The target is preprotein translocase G from Aeromonas.

Target sequence: MTITEQCIALAHHFRLGLHVESALLLPSVVEQALQALPPEQHRDAVTIVSALLACQERHDWLGLADWLAVEFATLLATLNNCSE

Starting binder sequence: HRKSRIKKLVKKLLKALGIPESEVDKDELVNSLSEKEQKAIEKALKKFLSEEFRSFLGRMANAASPELAKAFYNFIGNSILNVIETPLGINLQ

Backbone model:
């Protein structure tokens, strides 16, 4: 399962209300992403993750899922763009 | 026996989050949990408080930032605490 597929699956779990199980898995997905992303994208990754974590303070679990499935997954899509 | 283990784990969670024990009635919280909820919460607390998880957060702090690692720590700890404090919400997991 790719990191992007893991993000989308995890977003579905957040939408289903599986908040504790999802919260425990999220750091592992983010670590794998940071290991895969080039260093120049780490700031963007941290910004996106910080925004999705802040959603919990507002109880905005759907917004959290959107940040994960859309913004973070879009950033990870750049891994398939090999710079020549 | 499980309730006693969970109370000890909750005490550690509150210390980890910087929440005074006087603000939380651990007996009331644990007594409101069903057996299924108790099993799930104990597993989550053990993982959150484990040395493996702390080591993982240390790696994240080095790879990204200490601020992000702290944000994850608080996020997960508060997610567990919120479920314990709202027993109806636990069945939504």
């Amino acid at each position: 399962m790719t990191i992007t597929e893991q993000c989308i699956a995890l977003a579905h779990h957040f939408r289903l209300g599986l908040h504790v199980e999802s919260a425990l898995l999220l750091p592992s997905v983010v670590e794998q992403a940071l290991q895969a992303l080039p260093p120049e994208q780490h700031r963007d990754a941290v910004t996106i993750v910080s925004a999705l974590l802040a959603c919990q303070e507002r109880h905005d679990w759907l917004g959290l899922a959107d940040w994960l499935a859309v913004e973070f997954a879009t950033l990870l899509a750049t891994l398939n763009n090999c710079s020549e | 026996h499980r309730k006693s283990r969970i109370k000890k784990l909750v005490k550690k969670l509150l210390k980890a989050l910087g929440i005074p024990e006087s603000e939380v009635d651990k007996d009331e919280l644990v007594n409101s949990l069903s057996e299924k909820e108790q099993k799930a919460i104990e597993k989550a607390l053990k993982k959150f408080l484990s040395e493996e998880f702390r080591s993982f957060l240390g790696r994240m702090a080095n790879a990204a930032s200490p601020e992000l690692a702290k944000a994850f720590y608080n996020f997960i700890g508060n997610s567990i605490l919120n479920v314990i404090e709202t027993p109806l919400g636990i069945n939504l997991q």

None of these binders has been made or assayed, and all structures and outcomes are computed.

## Trial 1: position 59

The replacement Arg59→Pro, in binder helix 4, removes a salt bridge with target Glu31. If tested, it should fall behind the starting design, which remains the parent sequence. No reliable pose emerges. Losing the charge pair and placing proline in a helix may both contribute.

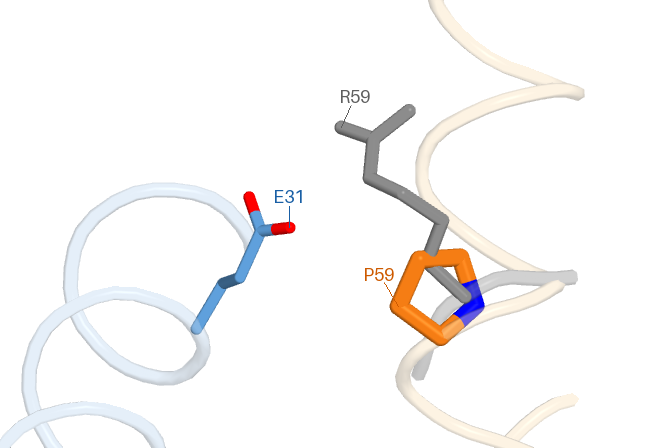
Arg59→Pro overlaid on the parent pose near target Glu31, with the old side chain gray, the new orange and target residues blue. In every panel, a dashed line is a polar contact in that particular model; the discussion ignores those that don't recur across predictions.

## Trial 2: position 79

Ser79→Thr alters a helix 5 residue that hydrogen-bonds to target Gln56. The variant is predicted to be a better binder and becomes the parent sequence. Thr79 rests against target His19, Val20, Ala23 and Trp61, while binder Ile80 reaches Val20. The added methyl group probably suits this largely nonpolar patch.

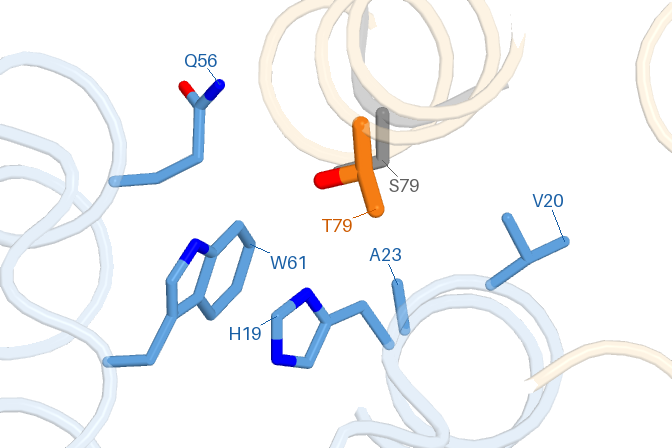
Ser79→Thr with target His19, Val20, Ala23, Gln56 and Trp61.

## Trial 3: positions 23 and 82

Glu23→Lys changes a loop residue without stable target contacts, and Asn82→Asp a helix 5 residue grazing target Gln56 and His59. Together they leave predicted binding about unchanged, and neither is kept. Lys23 remains unengaged, while Asp82 hydrogen-bonds to Gln56 without a net gain for the pair.

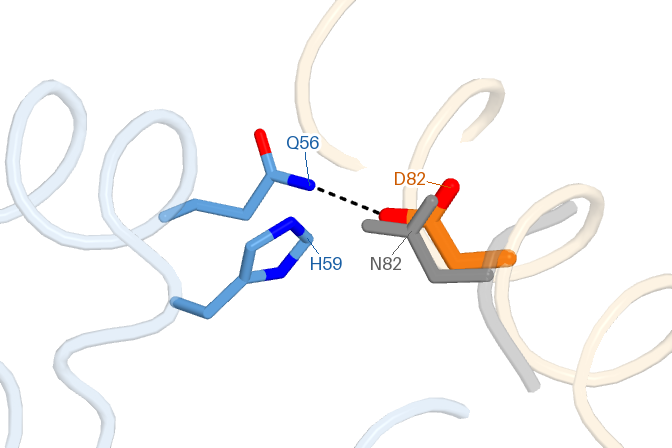
Asn82→Asp beside target Gln56 and His59.

## Trial 4: position 75

Phe75→Trp enlarges a helix 5 side chain surrounded by target Phe14, Ala23, Leu26, Leu53, Gln56, Trp61 and Leu64. The modelled grip is far looser, so Phe75 stays. The variant cannot be placed with confidence, perhaps because the indole is too bulky for this pocket.

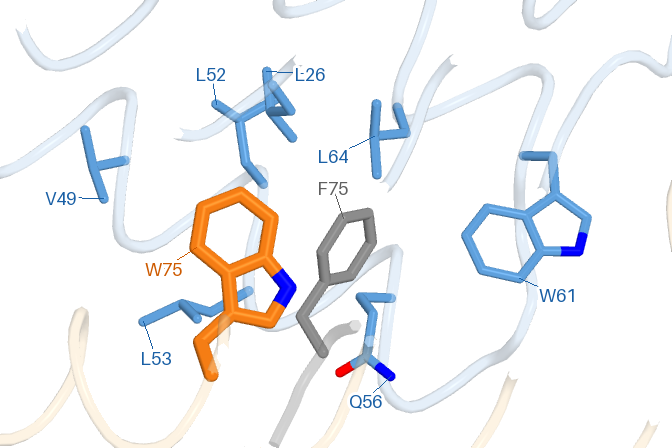
Phe75→Trp among target Leu26, Leu53, Gln56, Trp61 and Leu64.

## Trial 5: positions 75 and 93

Phe75→Val shrinks the same pocket residue, while Gln93→Tyr changes the binder's last residue, which has no lasting target contact. The variant is predicted to associate far less readily and is set aside. Its pose is uncertain. An underfilled pocket is a plausible cause, although the two replacements are not separated.

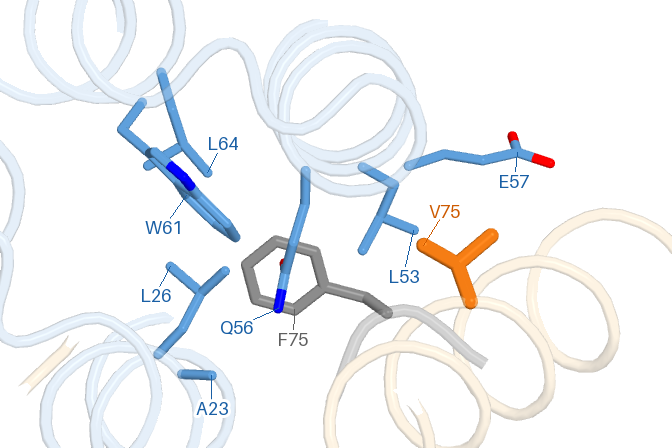
Phe75→Val among target Ala23, Leu26, Leu53, Trp61 and Leu64.

## Trial 6: positions 40 and 63

Ala40→Ile in helix 3 and Ala63→Ile in helix 4 enlarge two residues that do not consistently reach the target. In a test, the pair should come out ahead of the parent sequence, and both are carried forward. Ile40 meets target Glu21, while Ile63 and binder Met60 meet target Leu34. The added nonpolar surface apparently outweighs contacts lost elsewhere with target Val20, Leu24 and Pro27, though neither replacement can be credited alone.

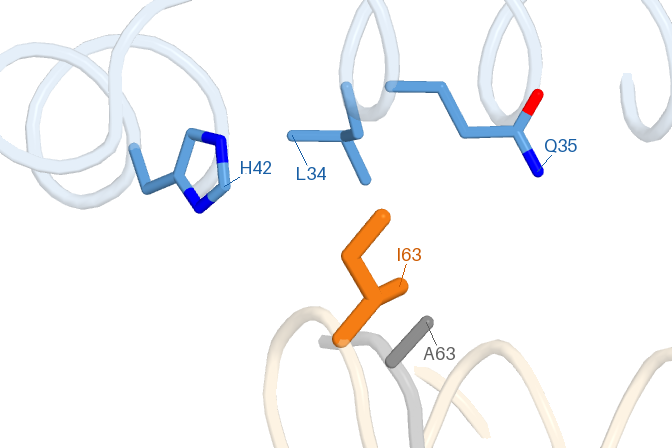
Ala63→Ile near target Leu34, Gln35 and His42.

## Trial 7: positions 75 and 78

The pocket replacement Phe75→Val now accompanies Asn78→Leu, at a helix 5 site that brushes target Gln56. The variant is expected to be a far poorer binder and is dropped. Val75 touches target Leu53, Gln56 and Glu57 but misses most of the hydrophobic pocket, and Leu78 makes no stable contact. Valine is common to two large losses, which suggests that it is too small here.

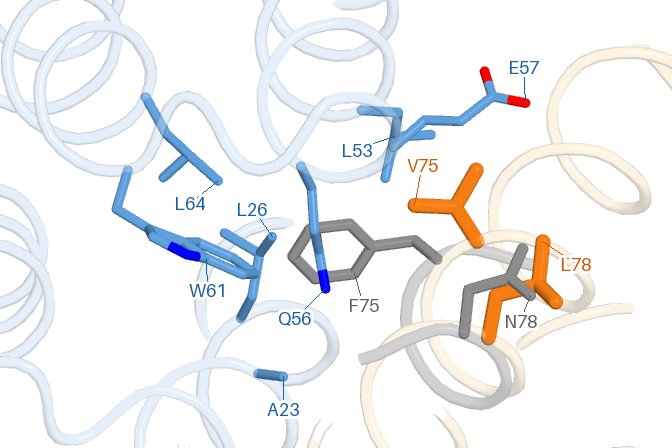
Phe75→Val and Asn78→Leu with target Leu26, Leu53, Gln56, Glu57 and Trp61.

## Trial 8: position 40

Ile40→Thr makes the binder residue beside target Glu21 smaller and more polar. The computed grip is about the same, and Ile40 stays. Thr40 contacts target Val20 and Glu21, so either β-branched side chain seems adequate.

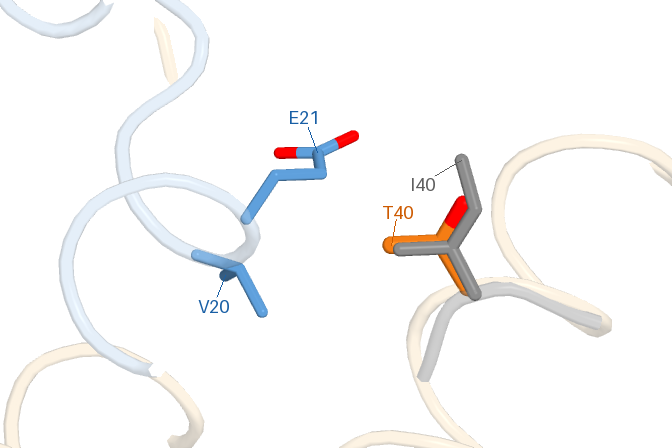
Ile40→Thr beside target Val20 and Glu21.

## Trial 9: positions 47 and 93

Lys47→Tyr changes a helix 3 residue lying against target Leu24, and Gln93→Arg changes the unengaged terminus. The variant is predicted to associate more readily and becomes the parent sequence. Tyr47 keeps the Leu24 contact, Arg93 skims target His59, and binder Ile40 gains target Val20. An aromatic ring may cover the leucine better than lysine does, but Arg93 could also contribute.

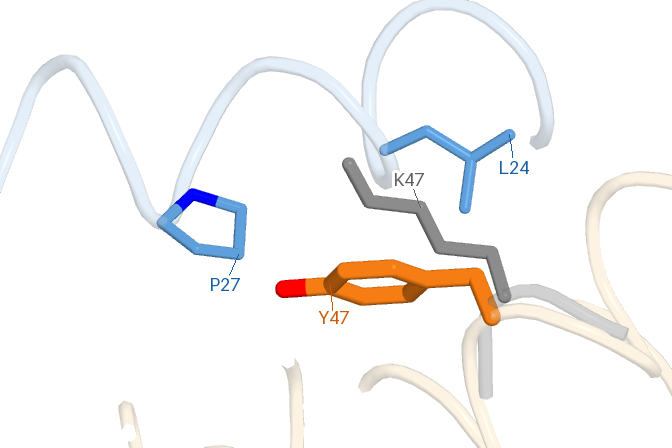
Lys47→Tyr with target Leu24 and Pro27.

## Trial 10: position 72

Phe72→Ile removes a helix 5 ring that contacts target Leu26, Pro27, Val30, Val49 and Leu53. If tested, it should finish roughly level with the parent sequence, which is retained. Ile72 only grazes Leu53. Other binder residues may compensate, since Tyr47 and Ile76 gain contact with Pro27, and Met60 with Val30.

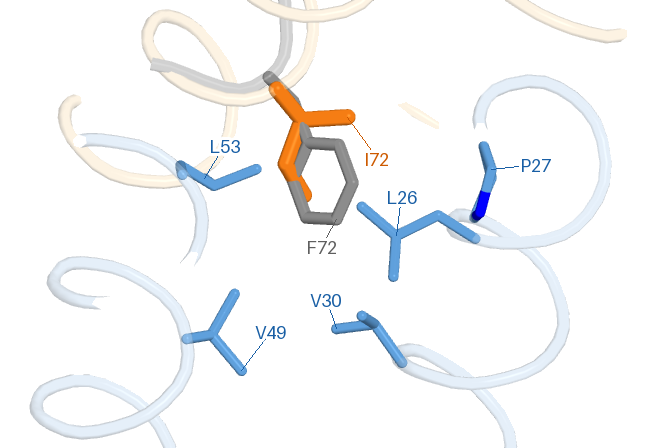
Phe72→Ile among target Leu26, Pro27, Val30, Val49 and Leu53.

## Trial 11: positions 56 and 63

Phe56→Met and Ile63→Gly both alter helix 4, where Phe56 lies on target Pro27 and Glu31, and Ile63 on target Leu34. The predicted result is a much poorer binder, and neither is kept. Met56 retains both partners, whereas Gly63 loses Leu34 and only brushes target His42. Glycine may cost both packing and helix stability, although the missing ring could matter too.

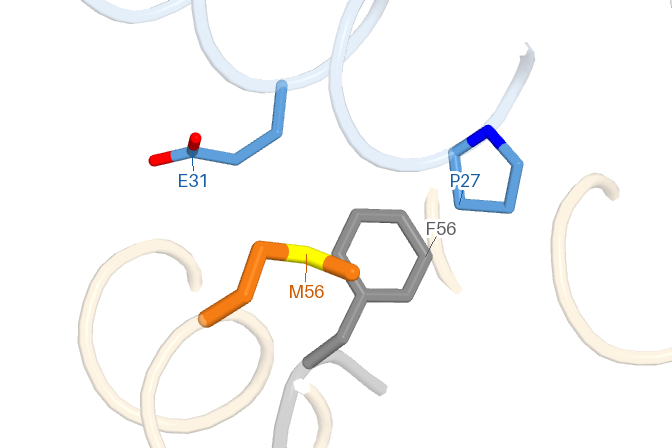
Phe56→Met beside target Pro27 and Glu31.

## Trial 12: position 68

Leu68→Ser shortens a helix 5 residue resting on target Val46, Val49 and Ser50. It has little effect on modelled binding and is not adopted. Ser68 makes only light contact with target Val46, Ser50 and Leu53, suggesting that close packing here is dispensable.

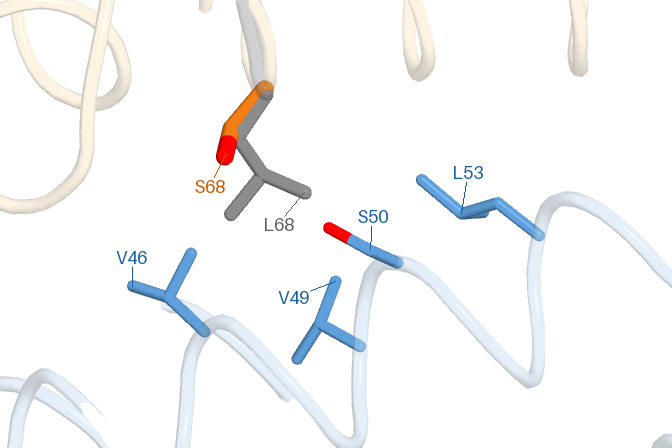
Leu68→Ser near target Val46, Val49, Ser50 and Leu53.

## Trial 13: positions 47 and 68

Tyr47→Leu removes the ring beside target Leu24, and Leu68→Thr changes the residue on target Val46, Val49 and Ser50. The predicted grip is looser, so the parent sequence stands. Leu47 still meets Leu24, while Thr68 only skims its patch. Because serine is tolerated at 68, losing the tyrosine is the likelier cause.

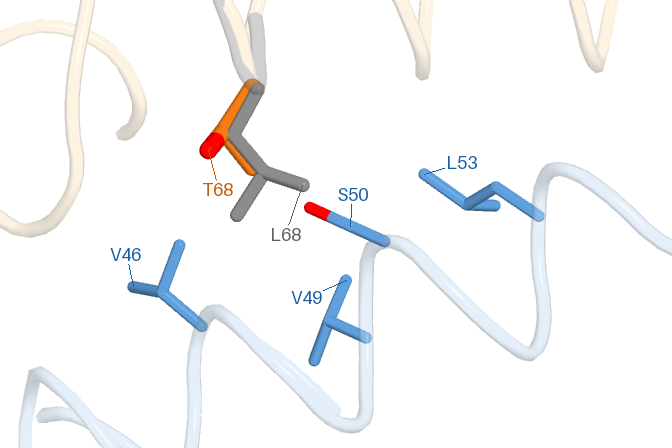
Leu68→Thr near target Val46, Val49, Ser50 and Leu53.

## Trial 14: positions 56 and 60

Phe56→Asn and Met60→His put polar groups on helix 4, where Phe56 touches target Pro27 and Glu31, and Met60 touches target Glu31 and Leu34. The variant is expected to associate far less readily and is discarded. Asn56 disengages, His60 sits against Pro27 and Glu31, and binder helix 3 loses contacts with target Val20, Glu21 and Leu24. This face probably needs hydrophobic bulk at one or both positions.

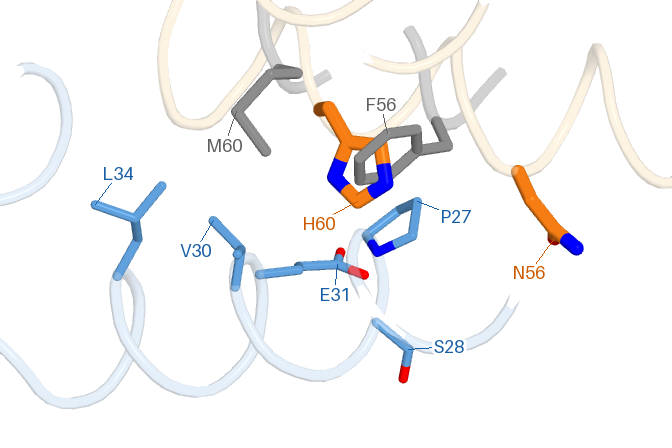
Phe56→Asn and Met60→His with target Pro27, Val30, Glu31 and Leu34.

## Trial 15: position 63

Ile63→Arg introduces a charge at the binder site contacting target Leu34. If tested, it should roughly match the parent sequence, so Ile63 stays. Arg63 forms a salt bridge with target Glu31, which plausibly offsets the lost packing.

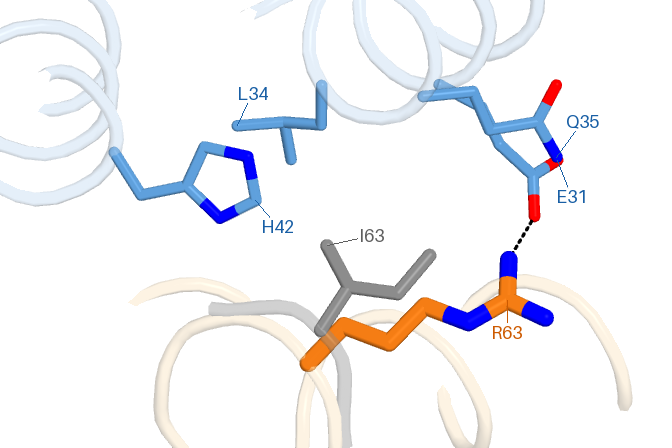
Ile63→Arg with target Glu31, Leu34, Gln35 and His42.

## Trial 16: position 82

Asn82→Asp, now alone, changes the residue that lightly touches target Gln56 and His59. It improves predicted binding and is kept. Asp82 hydrogen-bonds to both, probably because a carboxylate is a stronger acceptor than an amide, and binder Lys43 gains target Leu24. In trial 3 it bonded only to Gln56, and either Glu23→Lys or the different parent sequence may account for that level result.

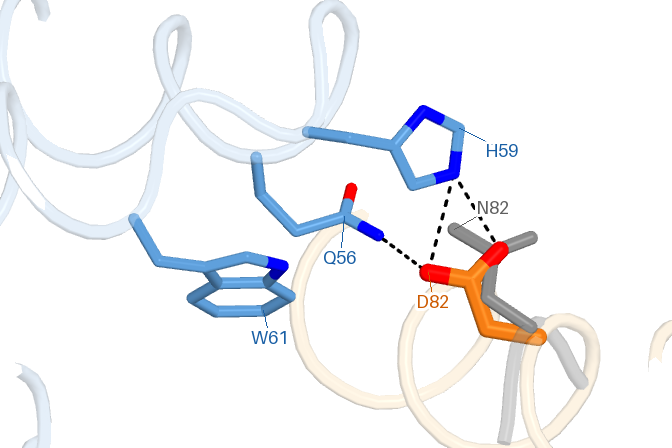
Asn82→Asp with target Gln56, His59 and Trp61.

## The resulting design

The best design carries Ala40→Ile, Lys47→Tyr, Ala63→Ile, Ser79→Thr, Asn82→Asp and Gln93→Arg. It is predicted to bind far better than the starting design, with a confidently modelled interface.

Final binder sequence: HRKSRIKKLVKKLLKALGIPESEVDKDELVNSLSEKEQKIIEKALKYFLSEEFRSFLGRMANIASPELAKAFYNFIGNTILDVIETPLGINLR

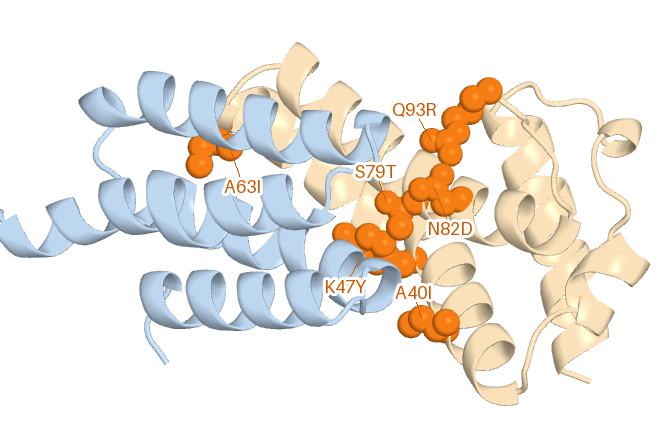
The final complex, with the target pale blue, the binder pale orange and side chains that differ from the start as orange spheres.

The predictions favor a largely hydrophobic face across binder helices 3, 4 and 5, supported by a few polar contacts. On helix 5, they favor phenylalanine at 75 in the pocket lined by target Leu26, Leu53 and Leu64, threonine at 79 against target Val20 and Ala23, and aspartate at 82 beside target Gln56 and His59. Positions 68 and 72 each tolerate a smaller residue.

On helix 4, the preferred pattern pairs Arg59 with target Glu31, keeps bulky nonpolar residues at 56 and 60, and places isoleucine or arginine at 63. On helix 3, it sets tyrosine at 47 against target Leu24, with isoleucine or threonine at 40. The preferences at 47, 56 and 60 rest on paired replacements and are less certain. The predictions argue against tryptophan or valine at 75, proline at 59 and, more tentatively, glycine at 63 or polar residues at both 56 and 60.